A small binder must pay for stripping water from a protein surface, covering nonpolar groups closely while leaving polar ones with partners. Here that surface belongs to a nuclease from Pseudomonadota, and it consists of strands and loops that mix hydrocarbon side chains, charges and exposed backbone. The binder is a helical miniprotein of 64 residues. All structures are predicted, and every verdict on binding is calculated from them, not measured.

Target sequence: MLAQGRVVGVSDGDTLTVLGSNKRNYKIRLQGIDAPETKQAHGQKCKEMLMTRAVNLTADVEAYKLDRYGRVVAKITVEGNDVALEQIKAGCGWHYSAYAKEQSANDQAAYAAAEKQARKSKRGLWRDKEPQAPWDFRKQQP

Starting binder: MTAEERRLAALARAFRAKVARLRREHRLRDVETFVEFLFVGAKDPGSKRVYREVLEEVRALIAQ

Structure prediction before any mutation:
Amino acid sequence: MLAQGRVVGVSDGDTLTVLGSNKRNYKIRLQGIDAPETKQAHGQKCKEMLMTRAVNLTADVEAYKLDRYGRVVAKITVEGNDVALEQIKAGCGWHYSAYAKEQSANDQAAYAAAEKQARKSKRGLWRDKEPQAPWDFRKQQP
Amino acid sequence: MTAEERRLAALARAFRAKVARLRREHRLRDVETFVEFLFVGAKDPGSKRVYREVLEEVRALIAQ
């Protein structure tokens, strides 16, 4: 399911806001990635990196589903680049299987390989010896 | 039926099934937002017509 819109904001390293031609905002959850929460180590830096990649640019949105929070789960391409893949390459997210079920086999393989390489090269969050996964961080929040 | 017509018919069926499911879950406003996004952002005229029709159906259900 294909649509276009302009990226007008980033909430964290895996969630963007796209402006429709009707001047309404739509929240997009990037498929196949779980980024550090904003309050988590690396969260603000990874959010800012996603802003640099996408804000004020036209996004090509391949929408897969609506999640239980009412967000559009999608692959977003900006200027020919898959922004979630680029975040993972930079060490700004985990390839997260719970948001990967609708991913193509090629995208699943690319995201997994990007995480593996980012870990090996100690990019971004992988510079930490024991980086906390965002799903573990969320469990520790009261 | 052409390949394009089959694609659009399949798209319409998939979305109407999603609407029926989310209606049972009391989430019609969520699917309204989703289909609205796809309608306003679609570049393909055939897909855009399908999204418009589904959006009208969802809005009619909400108005009940």

The starting binder is the first working design, and each mutant is made from, and compared with, the working design of the moment. Residues belong to the binder unless identified as the target's.

## Mutant 1: p.Gly41Leu

Gly41, in helix 2, forms a backbone-to-backbone hydrogen bond with target Gln4. Owing to p.Gly41Leu, the complex is predicted to weaken. No reliable binding arrangement emerges. Two backbones in such close approach probably leave little room for a side chain.

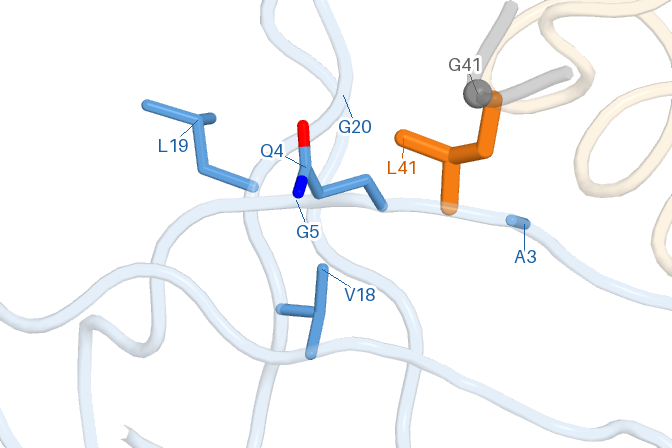
The p.Gly41Leu site near target Ala3, Gln4 and Val18, with the old side chain gray, the new one orange and target residues blue. Dashes in these pictures mark polar contacts in a single prediction; the discussion ignores those that don't recur across predictions.

## Mutant 2: p.Phe37Leu/p.Val40Tyr

In helix 2, Phe37 lies against target Ala3, Val18, Tyr26, Ile28, Val61 and Val72, while Val40 touches target Asn22 and bonds through its backbone to target Ser21. This pair is a predicted downgrade to binding. The binder's placement becomes uncertain. Leucine may underfill the nonpolar pocket, although the two changes are not separated here.

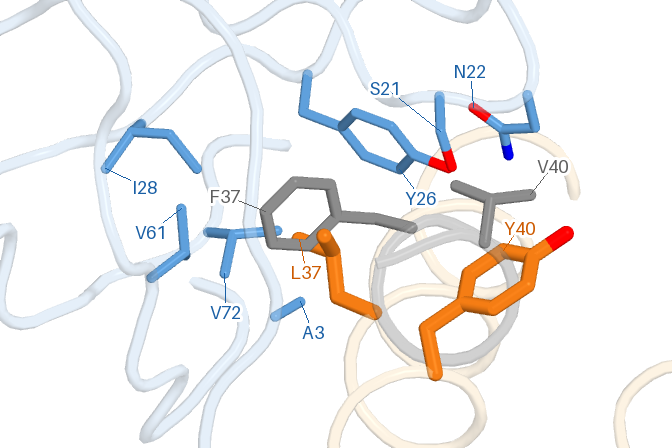
The p.Phe37Leu/p.Val40Tyr sites with target Ser21, Asn22, Tyr26, Ile28 and Val61.

## Mutant 3: p.Phe34Tyr/p.Gly41Glu

Phe34, also in helix 2, covers target Met1, Ala63, Lys65, Leu66 and Val72, and Gly41 meets the backbone of target Gln4. Relative to the working design, this mutant is predicted to bind much worse. Its position cannot be modelled with confidence. A buried hydroxyl at 34, a crowded carboxylate at 41, or both could be responsible.

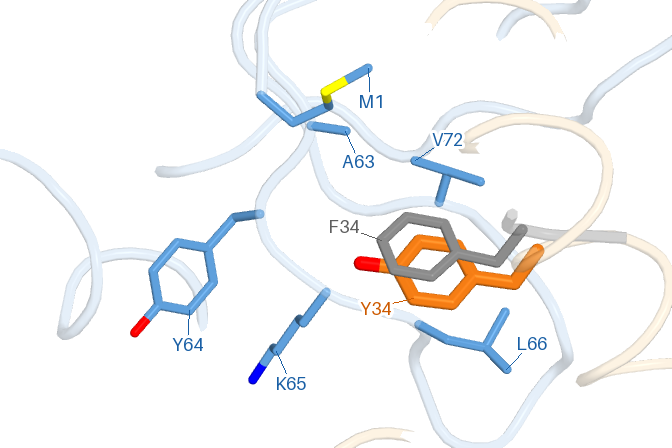
The p.Phe34Tyr site with target Met1, Ala63, Lys65, Leu66 and Val72.

## Mutant 4: p.Arg27Lys/p.Phe37Tyr

Arg27, in a loop, hydrogen-bonds to the backbone of target Asp67 and rests against target Arg68; Phe37 occupies the nonpolar pocket. Versus the working design, the modelled mutant binds far worse. No dependable complex results. Lysine keeps the charge at 27, whereas tyrosine brings a hydroxyl among hydrocarbon side chains, making it the likelier, though unproven, cause.

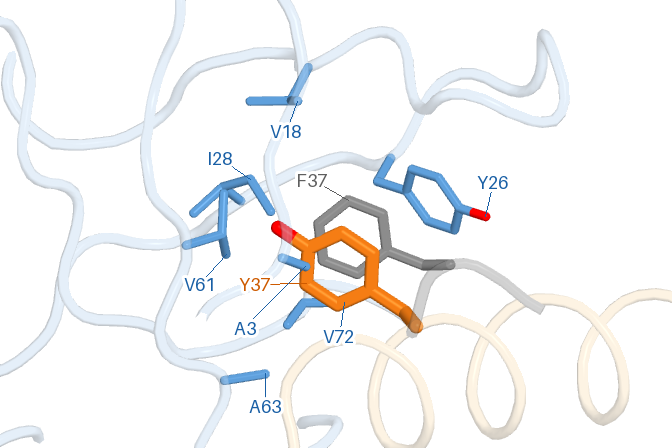
The p.Phe37Tyr site with target Val18, Tyr26, Ile28, Val61 and Val72.

## Mutant 5: p.Phe15Leu/p.Val40Tyr

Phe15, in helix 1, contacts target Met1, and Val40 sits beside target Ser21 and Asn22. In the computational screen, these changes are predicted to strengthen binding greatly, and the mutant becomes the working design.

Both new residues keep their predecessors' contacts. Elsewhere, Lys18 reaches target Met1 and hydrogen-bonds to the backbone of target Tyr64, while Tyr51 bonds to the backbone of target Leu2. The binder may therefore seat more closely, but neither change can be credited alone. Since Tyr40 is accommodated here, p.Phe37Leu is the likelier liability in mutant 2.

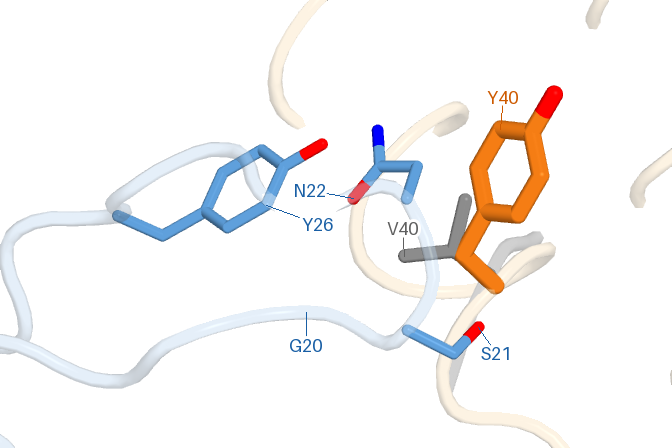
The p.Val40Tyr site with target Gly20, Ser21, Asn22 and Tyr26.

## Mutant 6: p.Tyr40Asn/p.Gly41Arg

Tyr40 and Gly41 hold helix 2 against target Ser21, Asn22 and Gln4. Owing to these changes, the computed complex weakens sharply. The binder adopts a different orientation in which neither new residue keeps a lasting contact. Crowding by arginine would agree with the other replacements of Gly41, and asparagine, a poor helix former, may contribute.

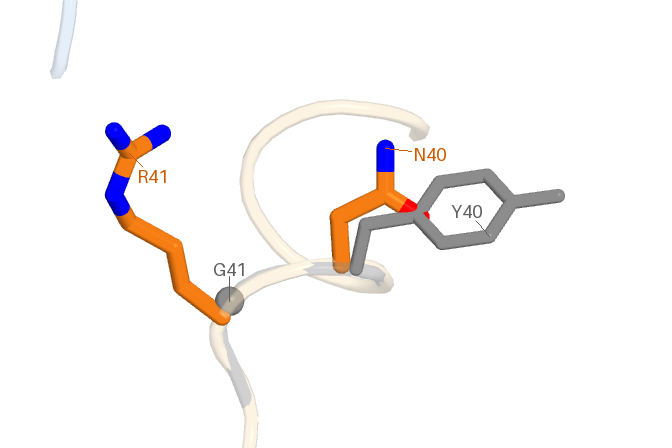
The p.Tyr40Asn/p.Gly41Arg sites, with the earlier binder superposed on the mutant and no target residue near enough to draw.

## Mutant 7: p.Arg27Leu/p.Glu36Ile

Arg27 bonds to the backbone of target Asp67. Glu36, in helix 2, forms a salt bridge with target Arg24 and hydrogen bonds with target Asn22 and Tyr26. The combination amounts to a large predicted downgrade. The model settles on no trustworthy placement. Neither new side chain can make polar interactions, and losing the carboxylate beside the target's arginine is a plausible cost.

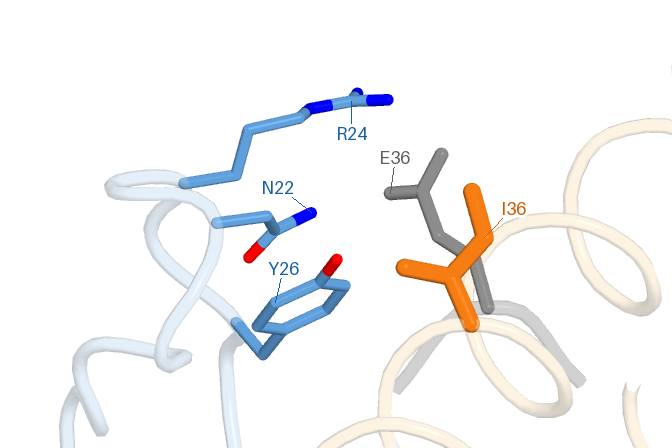
The p.Glu36Ile site, superposed on the earlier complex, with target Asn22, Arg24 and Tyr26.

## Mutant 8: p.Arg21Glu/p.Ser47Ala

Neither Arg21, in helix 1, nor Ser47, in helix 3, touches the target consistently. Relative to the working design, the mutant is expected to bind better, and both changes are carried forward. The new residues also stay clear of the target, and Lys18 loses its contacts with target Met1 and Tyr64, so contacts do not explain the gain. Alanine may stabilize its helix, or the reduced positive charge may suit a site bearing lysine and arginine.

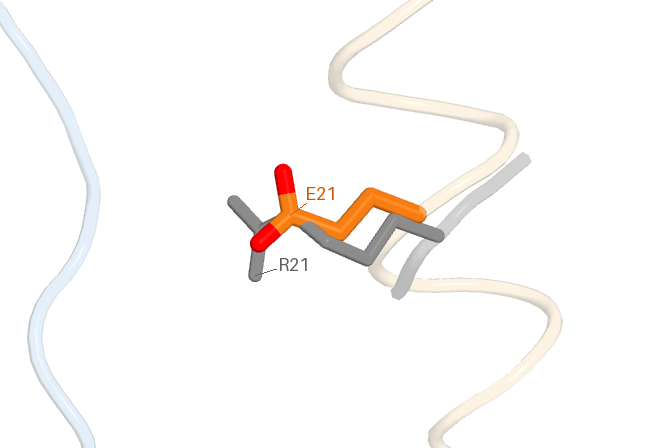
The p.Arg21Glu site, with no target residue near enough to draw.

## Mutant 9: p.Leu11Val/p.Leu38Ile

Leu11, in helix 1, grazes target Met1, and Leu38, in helix 2, rests against it. Versus the working design, predicted binding is worse. Ile38 keeps its contact, but Val11 has none that persists. Lys18 and Phe34 engage target Tyr64, while Tyr51 trades its hydrogen bond to target Leu2 for contact with target Met1. That lost bond, or the lower helix propensity of β-branched residues, may outweigh the additions.

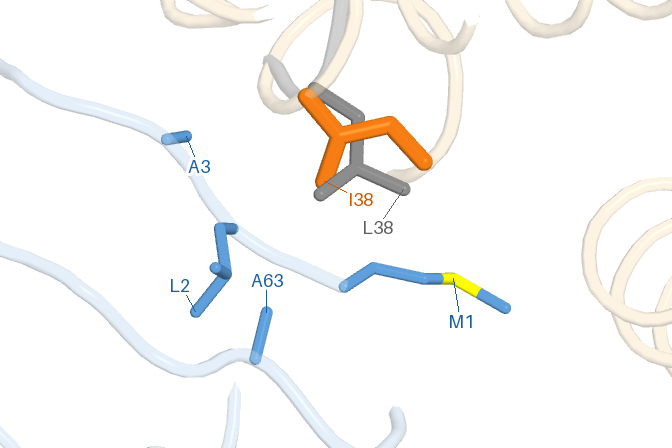
The p.Leu38Ile site with target Met1, Leu2, Ala3 and Ala63.

## Mutant 10: p.Asp30Phe/p.Glu36Thr

Asp30, in helix 2, lightly brushes target Leu66 and Gly70, while Glu36 pairs with target Arg24 and Tyr26. The screen predicts that these changes weaken binding severely. No credible docking remains. As in mutant 7, position 36 loses its charge, which suggests that the salt bridge matters, though the bulky Phe30 may also interfere.

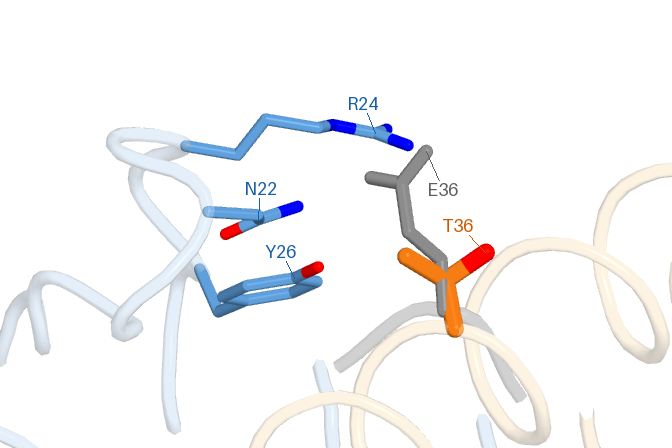
The p.Glu36Thr site with target Asn22, Arg24 and Tyr26.

## Mutant 11: p.Arg27Pro

Arg27 donates a hydrogen bond from its loop to the backbone of target Asp67. Owing to p.Arg27Pro, the modelled complex strengthens, and this mutant becomes the working design.

Pro27 makes no persistent contact, and Phe34 leaves target Met1. However, Leu22 gains contact with target Lys65, His26 meets target Leu66, and Lys18 again bonds to the backbone of target Tyr64. Proline probably restrains the loop in a shape that presents its neighbours well. The arginine is thus dispensable, which points toward the changes at 37 and 36 in mutants 4 and 7.

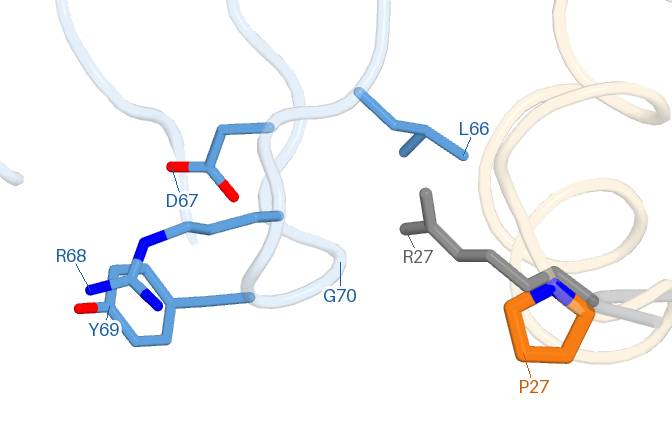
The p.Arg27Pro site with target Leu66, Asp67, Arg68 and Tyr69.

## Mutant 12: p.Thr33Met

Thr33, in helix 2, leans on target Tyr26. The change is predicted to be about neutral for binding and is not kept. Met33 retains that contact and extends to target Val72. The extra burial may be offset by the cost of ordering a flexible side chain.

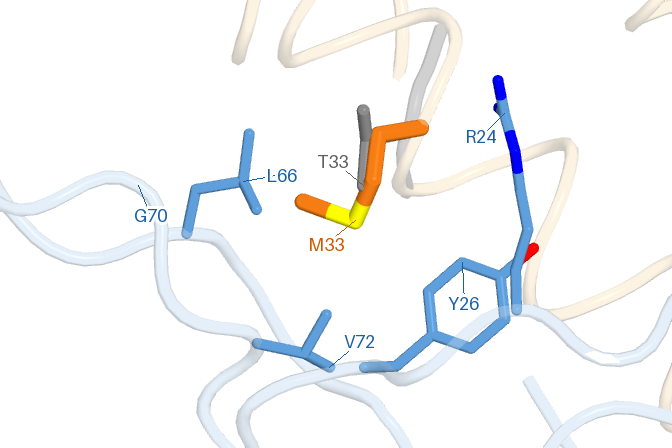
The p.Thr33Met site with target Tyr26, Leu66 and Val72.

## Mutant 13: p.Val31Ala/p.Tyr40Ala

Val31, in helix 2, makes only glancing contact with target Leu66, and Tyr40 adjoins target Ser21 and Asn22. Relative to the working design, this mutant is predicted to bind worse. Both alanines preserve these contacts, and Ala40 also bonds to the backbone of target Ser21, so the contacts offer no clear explanation. Smaller side chains may bury less surface or support the binder's fold less well.

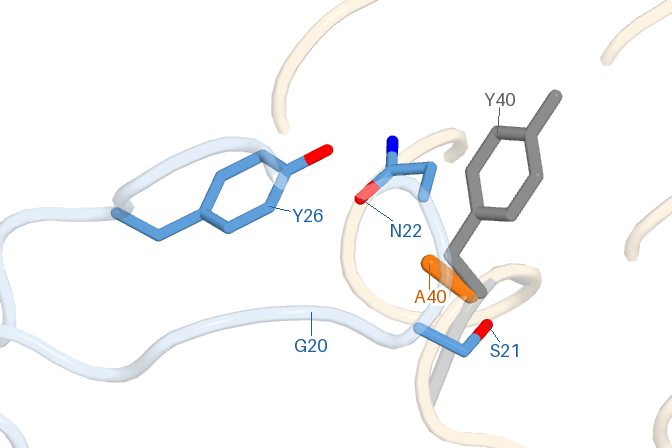
The p.Tyr40Ala site with target Gly20, Ser21, Asn22 and Tyr26.

## Mutant 14: p.Asp30His

Asp30 skims target Leu66 and Gly70. Versus the working design, the mutant binds about equally well in the prediction, and Asp30 is retained. His30 settles against target Gly70. This peripheral position apparently accepts a ring and needs no negative charge, which casts further suspicion on p.Glu36Thr in mutant 10.

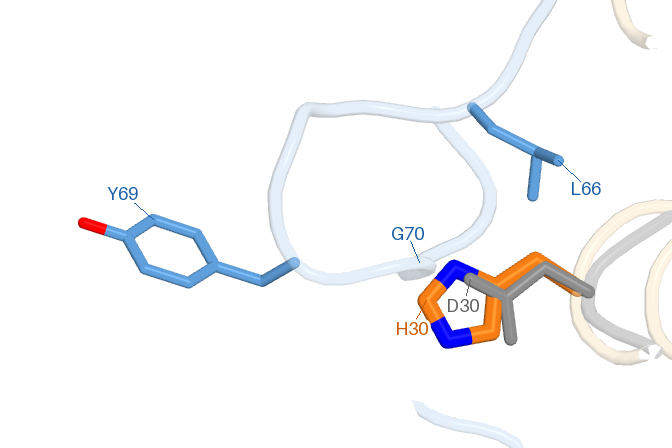
The p.Asp30His site with target Leu66, Tyr69 and Gly70.

## Mutant 15: p.Phe34Met

Phe34 spans target Ala63, Tyr64, Lys65, Leu66 and Val72. In the screen, p.Phe34Met is predicted to weaken binding greatly. The binder shifts to another arrangement, with Met34 touching only target Leu66 and Gly70. Because this change stands alone, it suggests that hydrophobicity is insufficient and that the broad, rigid ring seats the helix.

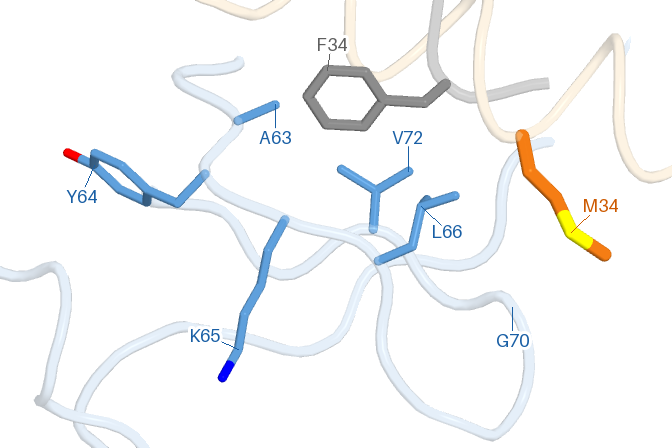
The p.Phe34Met site with target Ala63, Lys65, Leu66, Gly70 and Val72.

## Mutant 16: p.Ala14Phe/p.Glu36Asp

Ala14, in helix 1, just reaches target Met1. Glu36 lies along target Arg24 and Tyr26 as well as bonding to them. Owing to this pair, the complex is expected to weaken.

Phe14 and Phe34 now contact target Met1. Asp36 keeps the salt bridge and hydrogen bond but loses the close packing, and Phe37 parts from target Val18. Glutamate's length may therefore matter alongside its charge, although Phe14 could also displace the binder.

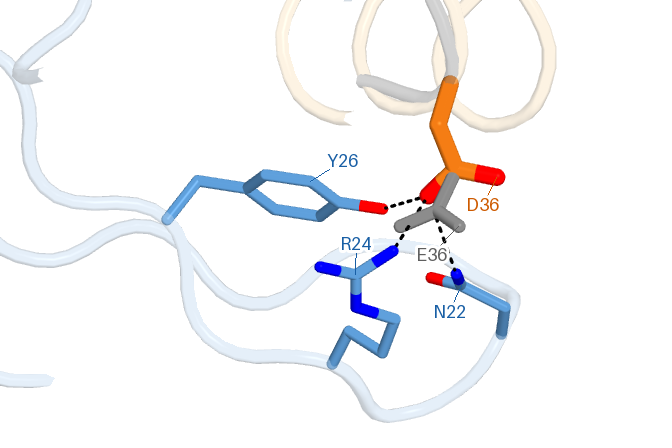
The p.Glu36Asp site with target Asn22, Arg24 and Tyr26.

## Mutant 17: p.Leu22Val/p.Asp30Glu

Leu22, in helix 1, rests on target Lys65 and Leu66, while Asp30 lies at the fringe near target Leu66 and Gly70. Together, the changes are a modelled downgrade to binding. Val22 keeps only target Leu66, Glu30 remains marginal, and Lys18 adds packing against target Tyr64. Since position 30 tolerates histidine, valine's shorter reach is the more probable cause.

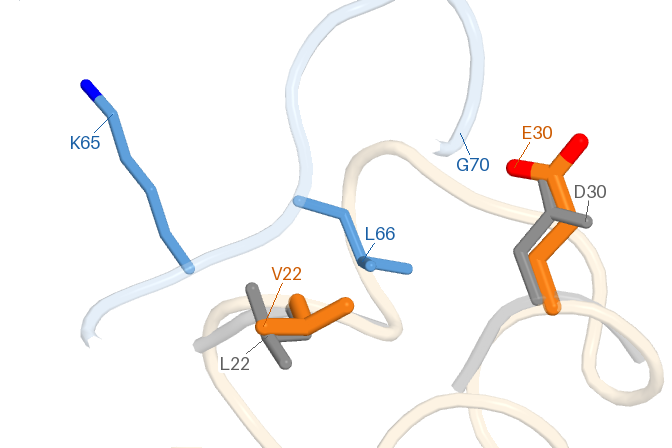
The p.Leu22Val/p.Asp30Glu sites with target Lys65, Leu66 and Gly70.

## Mutant 18: p.Phe34Ile/p.Leu38Tyr

Phe34 covers the target strand from Ala63 to Leu66, along with target Val72, and Leu38 contacts target Met1. Relative to the working design, the mutant is predicted to bind far worse. Its placement is unresolved. Loss of the ring at 34 could suffice, as in mutant 15, and Tyr38 may add crowding.

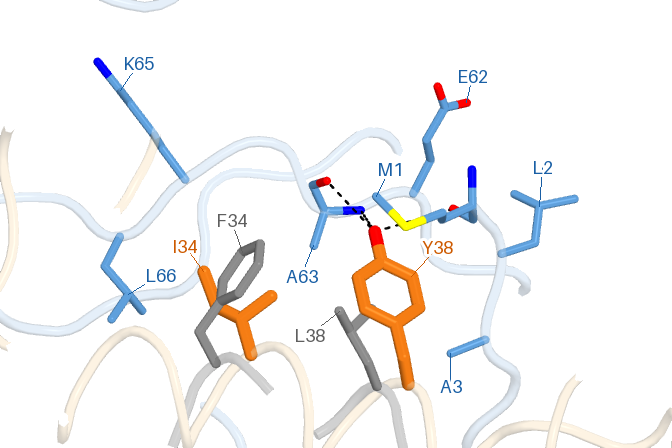
The p.Phe34Ile/p.Leu38Tyr sites with target Met1, Ala3, Ala63, Lys65 and Leu66.

## The final design

The best design is mutant 11, which carries p.Phe15Leu/p.Arg21Glu/p.Arg27Pro/p.Val40Tyr/p.Ser47Ala. It is predicted to bind far better than the starting binder, with a confidently modelled interface.

Final binder: MTAEERRLAALARALRAKVAELRREHPLRDVETFVEFLFYGAKDPGAKRVYREVLEEVRALIAQ

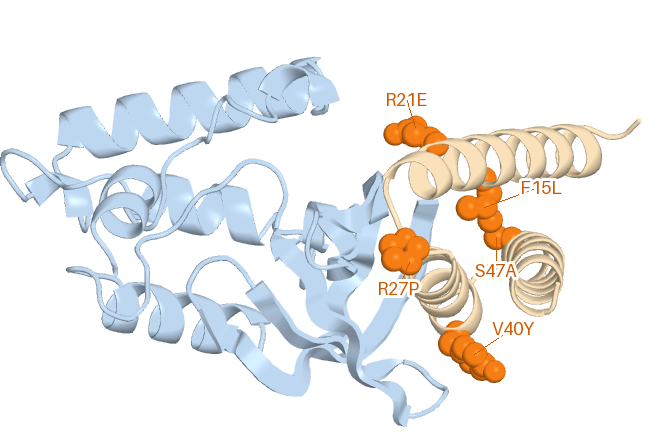
The whole final complex, with the target pale blue, the binder pale orange and side chains that differ from the start as orange spheres.

## What the target wants

The predictions favor an interface carried by helix 2. Phenylalanine at 34 covers the target strand around Ala63 to Leu66, and phenylalanine at 37 fills the pocket of target Ala3, Val18, Tyr26, Ile28 and Val61. Glutamate at 36 has the charge and reach for target Arg24 and Tyr26, while glycine at 41 allows close approach to the backbone of target Gln4. The evidence is most direct at 34 and 41, where single changes isolate the effect.

Around this core, the models favor leucines at 15 and 38 against target Met1, leucine at 22 against target Lys65 and Leu66, tyrosine at 40 and proline at 27. Lys18 and Tyr51 supply hydrogen bonds to exposed target backbone. Glu21 and Ala47 are favored as a pair without direct contact, and positions 30 and 33 allow some variation.

The predictions argue against any tested side chain at 41, smaller or hydroxylated replacements for either phenylalanine, and a shortened or uncharged residue at 36. Added contacts alone do not assure better predicted binding.